User: A tyrosine on a helix of Helicobacter pylori beta-lactamase meets aromatic rings from a 91-residue minibinder. What does the rest of the interface look like?

Target sequence: MAEPTPEELVLLGIKSYEKQDFSKAKGYFEKACDLNNGGGCSNLGVLYQNGEGVEKNLIKAAYLYSRACELKGSDGCGALGVLYYNGDGVKQDSKKAVALFEKACKLGYKKACEMLKELR

Starting binder: DSSSDEEREEREQEEKDRQLRNAFGAAAGLALIRGLTPKQFRRVVRRARRAIDAGEDVDEEVVEEEAKKVLGLTPEEAAEEEEEEAAEEAQ

Predicted starting complex, target first:
């Protein structure tokens, strides 16, 4: 029996999300995140960010973006940086936001590089 | 060579899949930066998907431009887009 790869689980989650089947999307993203796929963790964070299939919870989103960032997901680092910059779900902390944008920029997230220019 | 064509098609689909995964993540950051509603976020993802399927090279800049367009839609334009999406799903 062939099991889907973490990347396939993420795609299944995105496809379910596009059909607005948020329960399936959540299940697929959870499985991918449990397999240490940064994209799975960050996309699960999106469901909590948007309140889709779950109650909106920016504290949980921040946790999931933190996991994604530890797994070298540049978009997870960038998203967490925005949450710290705004104080959404975390205590506002511009120094931490800058450090996260620096990490995201180094990992290839161009928007984070642009935000650094505006903050400095 | 049909074997070579199948390998090329597979690589093209893998690239489209990669772009879609990346576009989804980019949209998430933009939703926070620009204040997209969940419906607007879904529109950005769908617009990125359409561009990818059409063979366009979709990167972060393209996703940001789609987010700006989605934020600029009037209620009438948004309703028209929803009707077009429903019609496509019915096919």
């Amino acid at each position: 029996m062939a099991e889907p790869t973490p990347e396939e689980l993420v795609l299944l989650g995105i496809k379910s999300y596009e059909k607005q089947d948020f329960s399936k999307a959540k299940g697929y993203f959870e499985k991918a995140c449990d397999l240490n796929n940064g994209g799975g963790c960050s996309n699960l964070g999106v469901l909590y960010q948007n309140g889709e299939g779950v109650e909106k919870n920016l504290i949980k989103a921040a946790y999931l973006y933190s996991r994604a960032c530890e797994l070298k997901g540049s978009d997870g680092c960038g998203a967490l940086g925005v949450l710290y910059y705004n104080g959404d779900g975390v205590k506002q902390d511009s120094k931490k936001a800058v450090a996260l944008f620096e990490k995201a920029c180094k990992l290839g997230y161009k928007k984070a590089c642009e935000m650094l220019k505006e903050l400095r | 060579d049909s074997s070579s064509d199948e390998e090329r098609e597979e690589r093209e689909q893998e690239e489209k899949d990669r772009q879609l995964r990346n576009a989804f993540g980019a949209a998430a950051g933009l939703a926070l930066i620009r204040g997209l509603t969940p419906k607007q976020f879904r529109r950005v993802v769908r617009r990125a998907r359409r561009a990818i399927d059409a063979g366009e090279d979709v990167d972060e800049e393209v996703v940001e431009e789609e987010a700006k367009k989605v934020l600029g839609l009037t209620p009438e334009e948004a309703a028209e887009e929803e009707e077009e999406e429903a019609a496509e799903e019915a096919q």

Model: The structures and effects on binding described here are all computed estimates, not measurements. That tyrosine is target Tyr17, and it and target Val46 contact binder Phe24 and Phe41. The binder's first helix also sets Leu32 and Ile33 against the patch around target Val82. Its second helix offers arginines to target Glu18 and Glu52, and its third offers glutamates to the region around target Lys111. Each step is compared with the parent sequence, meaning the best design so far.

User: What would you expect binder mutations Pro38His and Glu60Trp to do to binding strength?

Model: They are predicted to weaken it greatly. His38 keeps the contact with target Asn50 and adds a hydrogen bond to Glu52. Trp60 rests against target Tyr109 and Lys111 but loses the glutamate's hydrogen bonds to the backbone of Lys110 and Lys111. Binder Phe24 and Ile33 also lose touch with target Val46 and Val82, respectively. These losses probably outweigh the new bond.

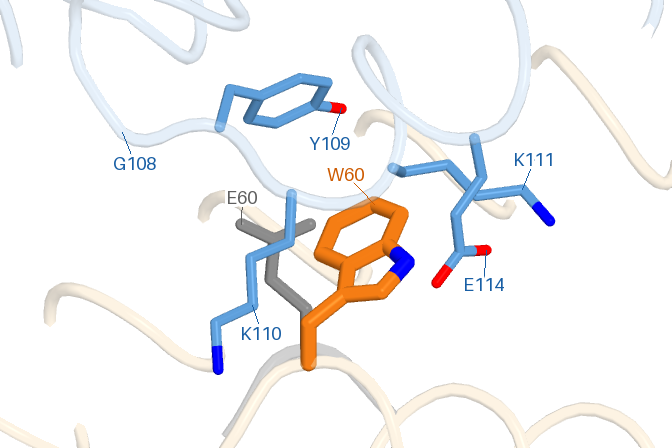
Glu60Trp near target Tyr109, Lys110 and Lys111, with the old side chain gray, the new one orange and target residues blue. Here and below, any dashes link polar atoms that lie close in one sampled model; only those that persist from model to model count as bonds in the text.

User: Hypothetically, would Phe24Leu, Gly25Asn and Glu64Lys make binding worse or better?

Model: Far worse, according to the prediction. In the parent sequence, Phe24 nestles among target Ile14, Tyr17, Asn43 and Val46, Gly25 grazes Asp75, and Glu64 pairs with Lys111. The variant cannot be placed reliably on the target, so its contacts are unknown. Removing the ring and reversing the charge are both plausible causes.

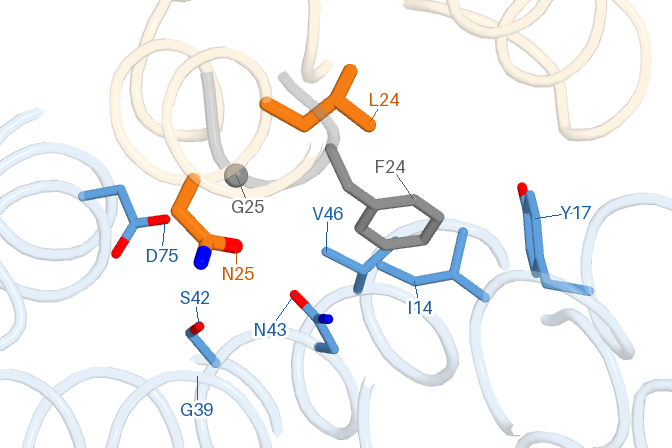
Phe24Leu and Gly25Asn laid onto the parent's pose, near target Ile14, Tyr17, Val46 and Asp75.

User: Would Glu60Asp with Glu64Ser disrupt binding?

Model: Yes, modelled binding is weaker. The shorter Asp60 only brushes target Lys110 and makes no backbone hydrogen bonds, while Ser64 gives up the salt bridge to target Lys111. Keeping a negative charge at position 60 may be of little use without the reach.

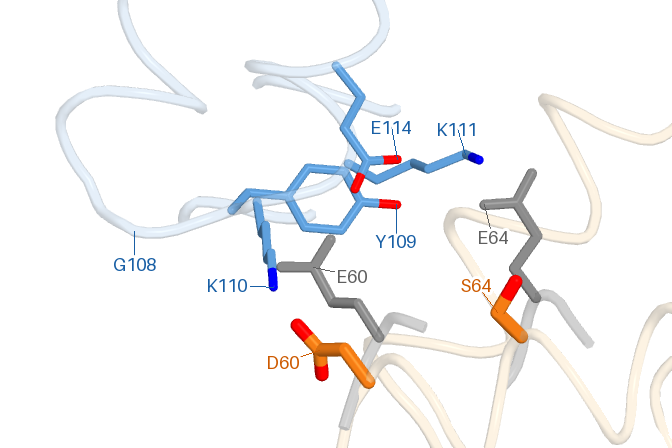
Glu60Asp and Glu64Ser near target Lys110, Lys111 and Glu114.

User: Does a variant with Gly29Lys, Arg46Gly and Glu64Arg retain less affinity than the parent sequence?

Model: Yes, it is predicted to retain less. Where Gly29 hardly reaches the target, Lys29 forms a salt bridge with Asp75 and lies against Gly78, Ala79 and Tyr109. However, Arg64 loses the pairing with target Lys111, and binder Glu60 loses its hold on Lys110. Position 46 has no lasting contact either way. The damage near the target's lysines may mask a gain at position 29.

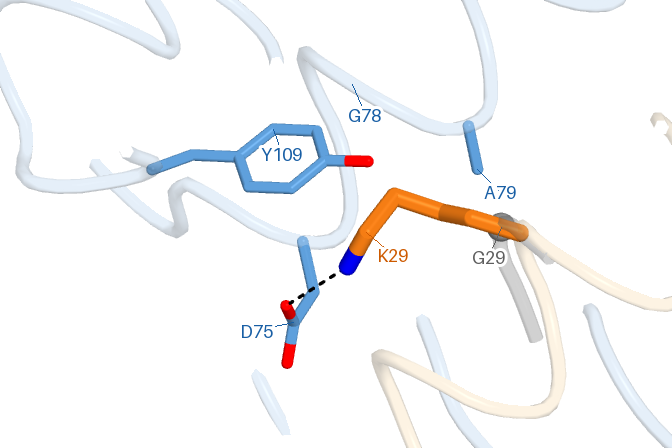
Gly29Lys beside target Asp75, Gly78, Ala79 and Tyr109.

User: Are Arg42Ser and Arg46Ala expected to enhance or reduce affinity?

Model: They are expected to do neither. Arg42 lies against target Tyr17, Gln20 and Phe22 and forms a salt bridge with Glu52, whereas Ser42 merely skims Tyr17. Position 46 stays out of contact. Arg42 thus looks dispensable, perhaps because ordering a flexible side chain and stripping its water cost about as much as the contacts return.

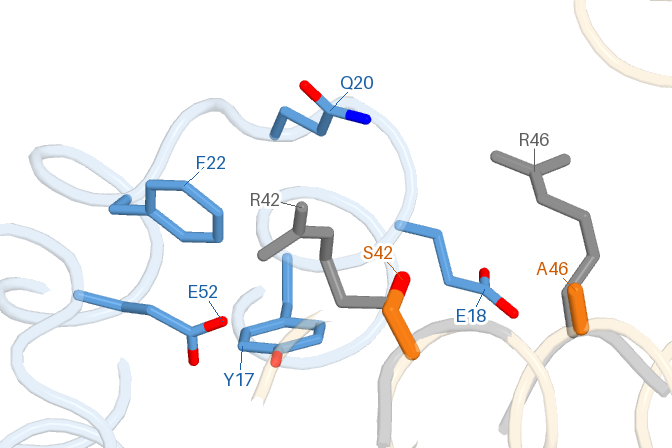
Arg42Ser and Arg46Ala with target Tyr17, Gln20, Phe22 and Glu52.

User: What, if anything, should Arg43Ile, Glu60Gln and Glu83Ala do to binding strength?

Model: Probably nothing, going by the prediction. Gln60 stays against target Tyr109 and hydrogen bonds to the backbone of Gly108 and Lys110. Binder positions 43 and 83 make no persistent contact, and Arg42 slips off target Phe22. Position 60 seems to need length and hydrogen bonding more than charge.

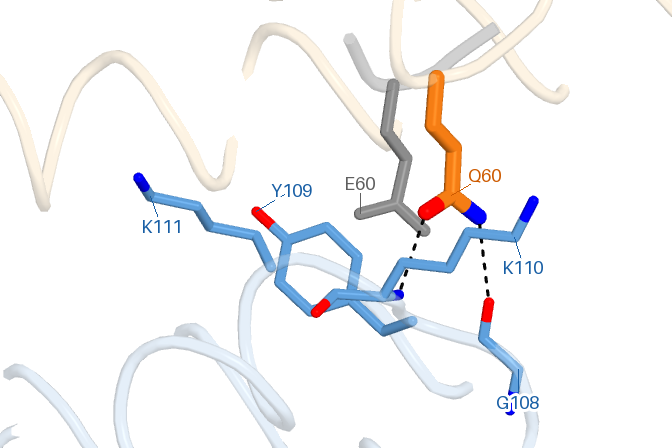
Glu60Gln beside target Gly108, Tyr109, Lys110 and Lys111.

User: Would Arg46Tyr, Glu82Asp and Glu89Ala make this a worse binder or a better one?

Model: A better one in the prediction, so all three enter the parent sequence. None of these positions holds a contact with the target before or after, and binder Val45 eases away from target Glu18. The contacts do not explain the gain, and no single mutation can take the credit.

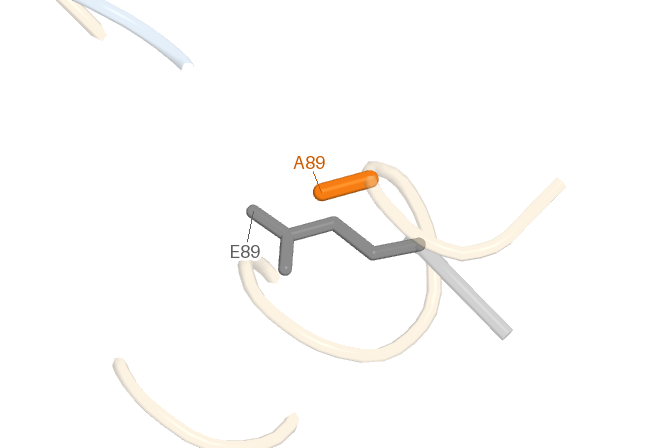
Glu89Ala, with no target residue close enough to be drawn.

User: Would Glu6Ser, Arg34Ser and Ala48Leu disrupt binding?

Model: No, computed binding looks undisturbed, and the parent sequence stays as it is. Ser34 removes a positive charge close to target Lys111, while positions 6 and 48 remain off the interface. Binder Val45 regains target Glu18, and binder Phe24 loses target Val46. Relieving the apparent repulsion brings no net benefit in this combination.

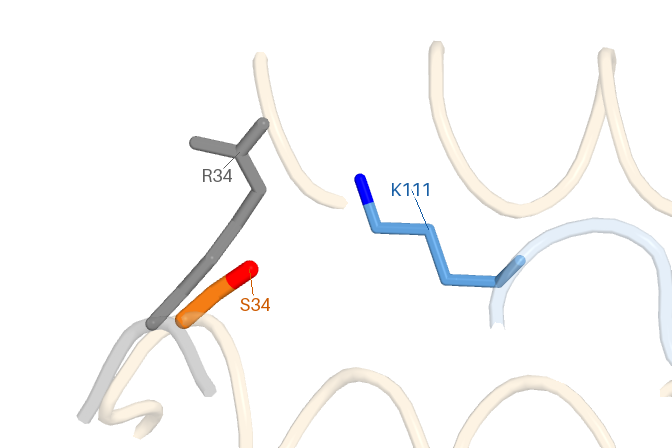
Arg34Ser near target Lys111.

User: Does the variant with Gly29Val and Arg34Phe retain less affinity than the parent sequence?

Model: No, it is predicted to hold more, and both mutations carry forward. Val29 fills space that glycine leaves open against target Asp75, Gly78, Ala79 and Tyr109. Phe34 removes the like charge near target Lys111 without making a stable contact, and binder Arg21 gains a salt bridge to target Glu7. Valine's compact nonpolar packing is the likelier cause, since the earlier Arg34Ser variant gains nothing, but neither mutation is tested alone.

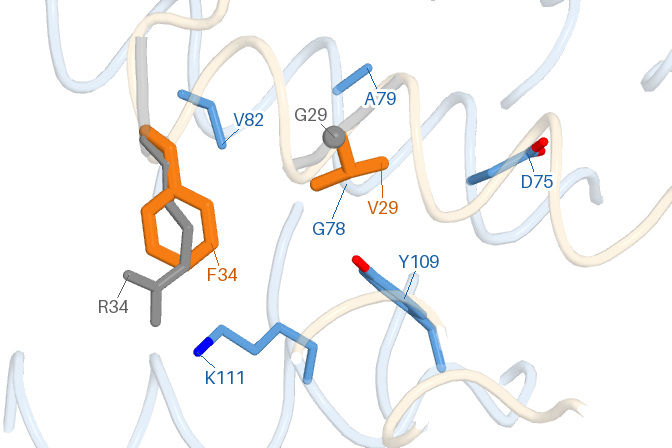
Gly29Val and Arg34Phe with target Asp75, Gly78, Ala79, Tyr109 and Lys111.

User: Is the combination of Ser3Leu, Asp5Gly and Val45Leu expected to raise or lower affinity?

Model: It is expected to do neither. Val45 only grazes target Glu18, while the longer Leu45 reaches Tyr17. Positions 3 and 5 do not engage the target. More packing on this tyrosine appears to add little.

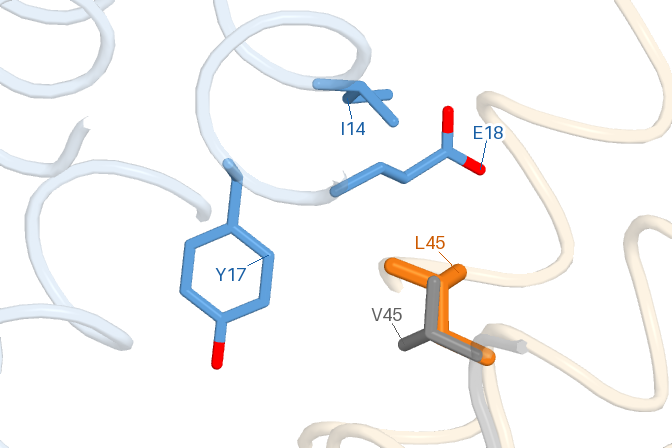
Val45Leu near target Ile14, Tyr17 and Glu18.

User: How would you expect Ser3Leu with Ala26Phe to affect binding strength?

Model: Hardly at all, as modelled. Phe26 settles against target Tyr109, which alanine scarcely reaches, and Leu3 stays out of contact. A new aromatic contact need not improve a design.

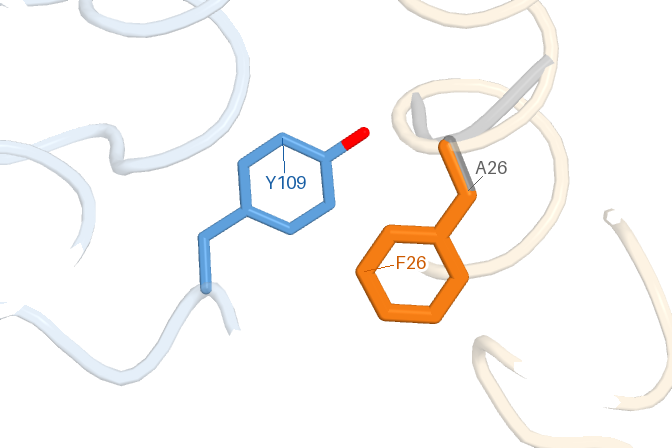
Ala26Phe beside target Tyr109.

User: Suppose Ala26Phe comes with Ala86Leu instead. Is binding worse or better?

Model: Neither, by the prediction. Phe26 again leans on target Tyr109, and position 86 has no firm contact as either residue. The same result with a different partner suggests that the ring is simply tolerated.

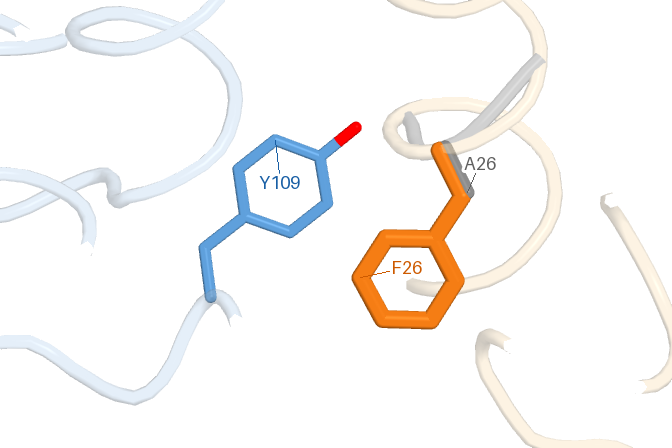
Ala26Phe and the neighboring target Tyr109.

User: Would Ala51Lys and Asp57Leu interfere with binding?

Model: No, predicted binding is about the same. Position 51 is in the binder's second helix and position 57 in a loop. Neither engages the target before or after, which may be why the changes in charge matter so little.

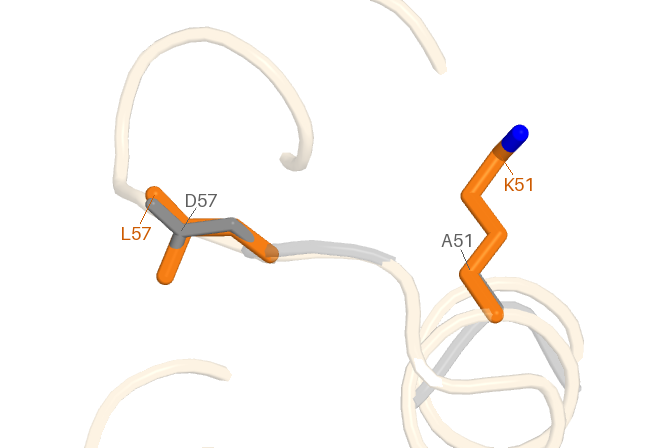
Ala51Lys and Asp57Leu, with no target residue near enough to show.

User: Do Asp1Asn, Lys39Gln and Val45Leu leave less affinity than the parent sequence has?

Model: No, computed affinity is much the same. Leu45 again trades a faint touch on target Glu18 for packing against Tyr17, and positions 1 and 39 make no sustained contact. Valine and leucine seem equally acceptable at position 45.

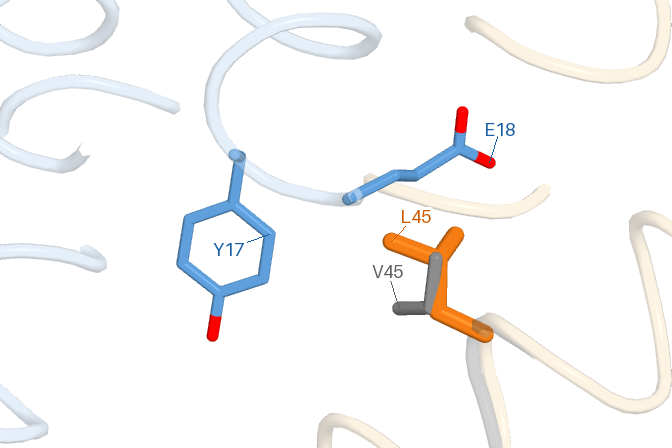
Val45Leu beside target Tyr17 and Glu18.

User: Are Gly25Lys, Pro38His and Arg49Gln expected to be affinity-enhancing or affinity-reducing?

Model: They are expected to be reducing. Lys25 meets target Asp75 without forming a salt bridge, and His38 touches Glu52 as well as Asn50. Neutral Gln49 still touches target Glu18 but loses the charge pairing. Elsewhere, binder Val29 loses target Gly78, Arg42 loses Gln20, and Glu60 loses its bond to the Lys110 backbone. The missing salt bridge or a shifted fit could be responsible.

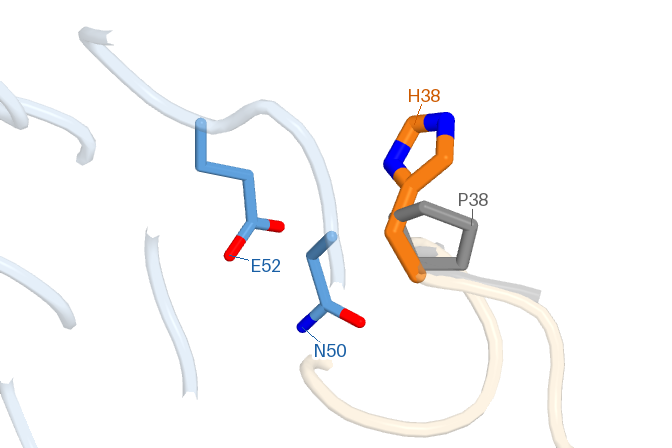
Pro38His near target Asn50 and Glu52.

User: What would Ala26Phe, Arg50Lys and Ala86Leu do to binding strength, if anything?

Model: Probably nothing, as modelled. Phe26 once more rests on target Tyr109, Leu86 just brushes target Gln20, and position 50 remains out of contact. These additions seem peripheral to the fit.

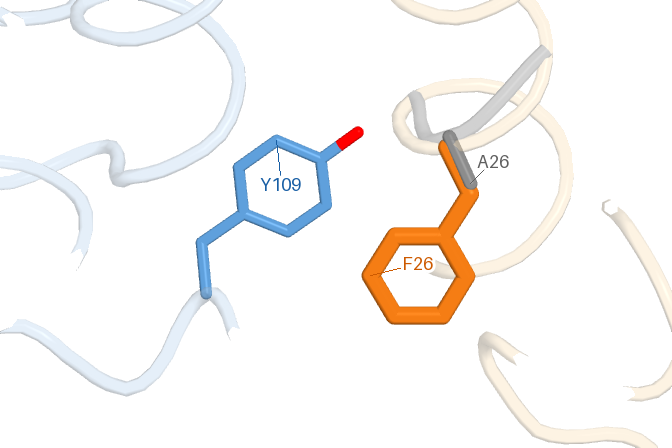
Ala26Phe next to target Tyr109.

User: Hypothetically, would Phe24Gln, Gly25Arg and Ala31Leu worsen or improve binding?

Model: They are predicted to worsen it greatly, and no dependable bound arrangement emerges. Polar glutamine replaces the ring seated among target Ile14, Tyr17 and Val46. Larger side chains also replace Gly25 and Ala31, which skim target Asp75 and Gln49, respectively. Lost packing and crowding are both plausible, and because both Phe24 variants also change Gly25, their effects cannot be separated.

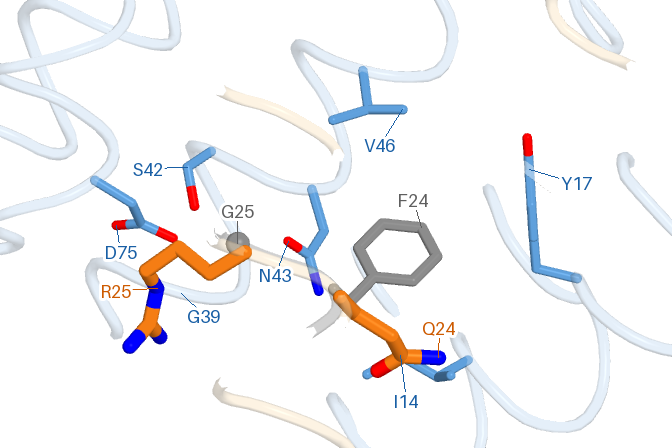
Phe24Gln and Gly25Arg laid onto the parent's pose, near target Ile14, Tyr17, Val46 and Asp75.

User: Would Arg21Gly, Ala28Val and Arg49Lys disrupt binding?

Model: Yes, predicted binding is severely disrupted. Arg21 lies along target Glu7, Val10 and Ile14 and pairs with Glu7, whereas Gly21 scarcely reaches Ile14 and may also loosen the binder's helix. Lys49 touches target Glu18 without arginine's salt bridge. Val28 packs more fully than alanine, against target Val46 and Tyr65, and binder Asp17 gains a salt bridge to target Lys15, but these contacts evidently do not compensate.

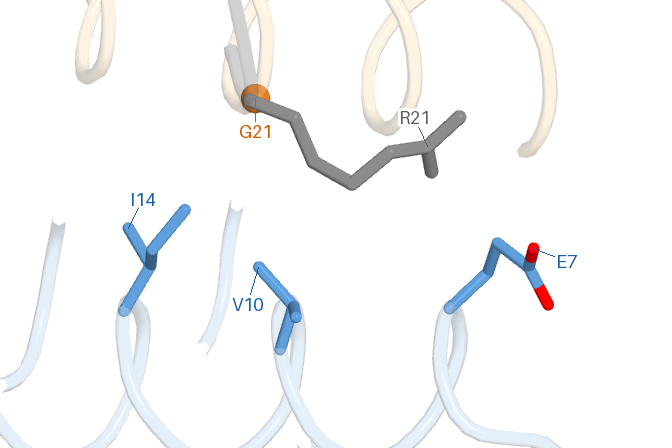
Arg21Gly beside target Glu7, Val10 and Ile14.

User: Which design comes out best overall?

Model: The one carrying Gly29Val, Arg34Phe, Arg46Tyr, Glu82Asp and Glu89Ala. It is predicted to bind better than the starting design, and its interface is modelled with confidence.

Final binder: DSSSDEEREEREQEEKDRQLRNAFGAAAVLALIFGLTPKQFRRVVYRARRAIDAGEDVDEEVVEEEAKKVLGLTPEEAAEEDEEEAAEAAQ

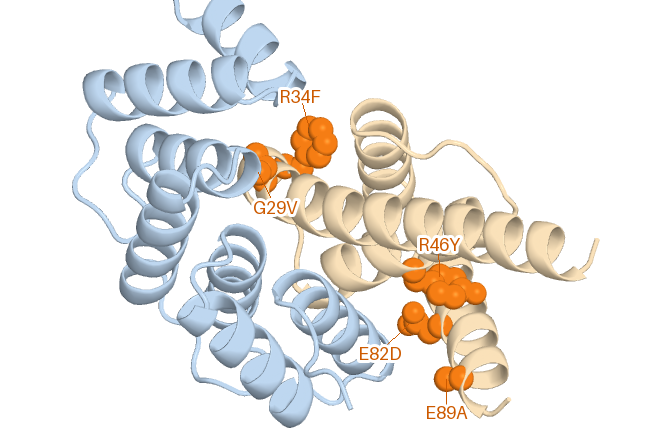
The whole final complex, with the target pale blue, the binder pale orange and side chains that differ from the start as orange spheres.

User: So what does this target want from a binder?

Model: The predictions favor a nonpolar core with long polar side chains around it, though each preference is inferred from combined mutations. In the first helix, they favor aromatic Phe24 against target Ile14, Tyr17 and Val46, tiny Gly25 next to it, and a compact hydrophobic residue at position 29 against target Gly78, Ala79 and Tyr109. Binder Leu32, Ile33 and Phe41 complete the core, although no step varies them.

Around that core, they favor arginines at positions 21 and 49 for target Glu7 and Glu18, and glutamate at 64 for target Lys111. Position 60 suits glutamate or glutamine, both long enough to hydrogen bond to the target backbone around Lys110. Binder Arg42 appears replaceable, and extra bulk at 26 or 45 adds little. The gain from the mutations at 46, 82 and 89 remains unexplained.

The predictions argue against replacing Phe24 and Gly25 together, putting aspartate or tryptophan at 60, or giving up the salt bridges at 21, 49 and 64. Histidine at 38 also appears only in poorer variants. New contacts elsewhere do not rescue the designs that lose these anchors.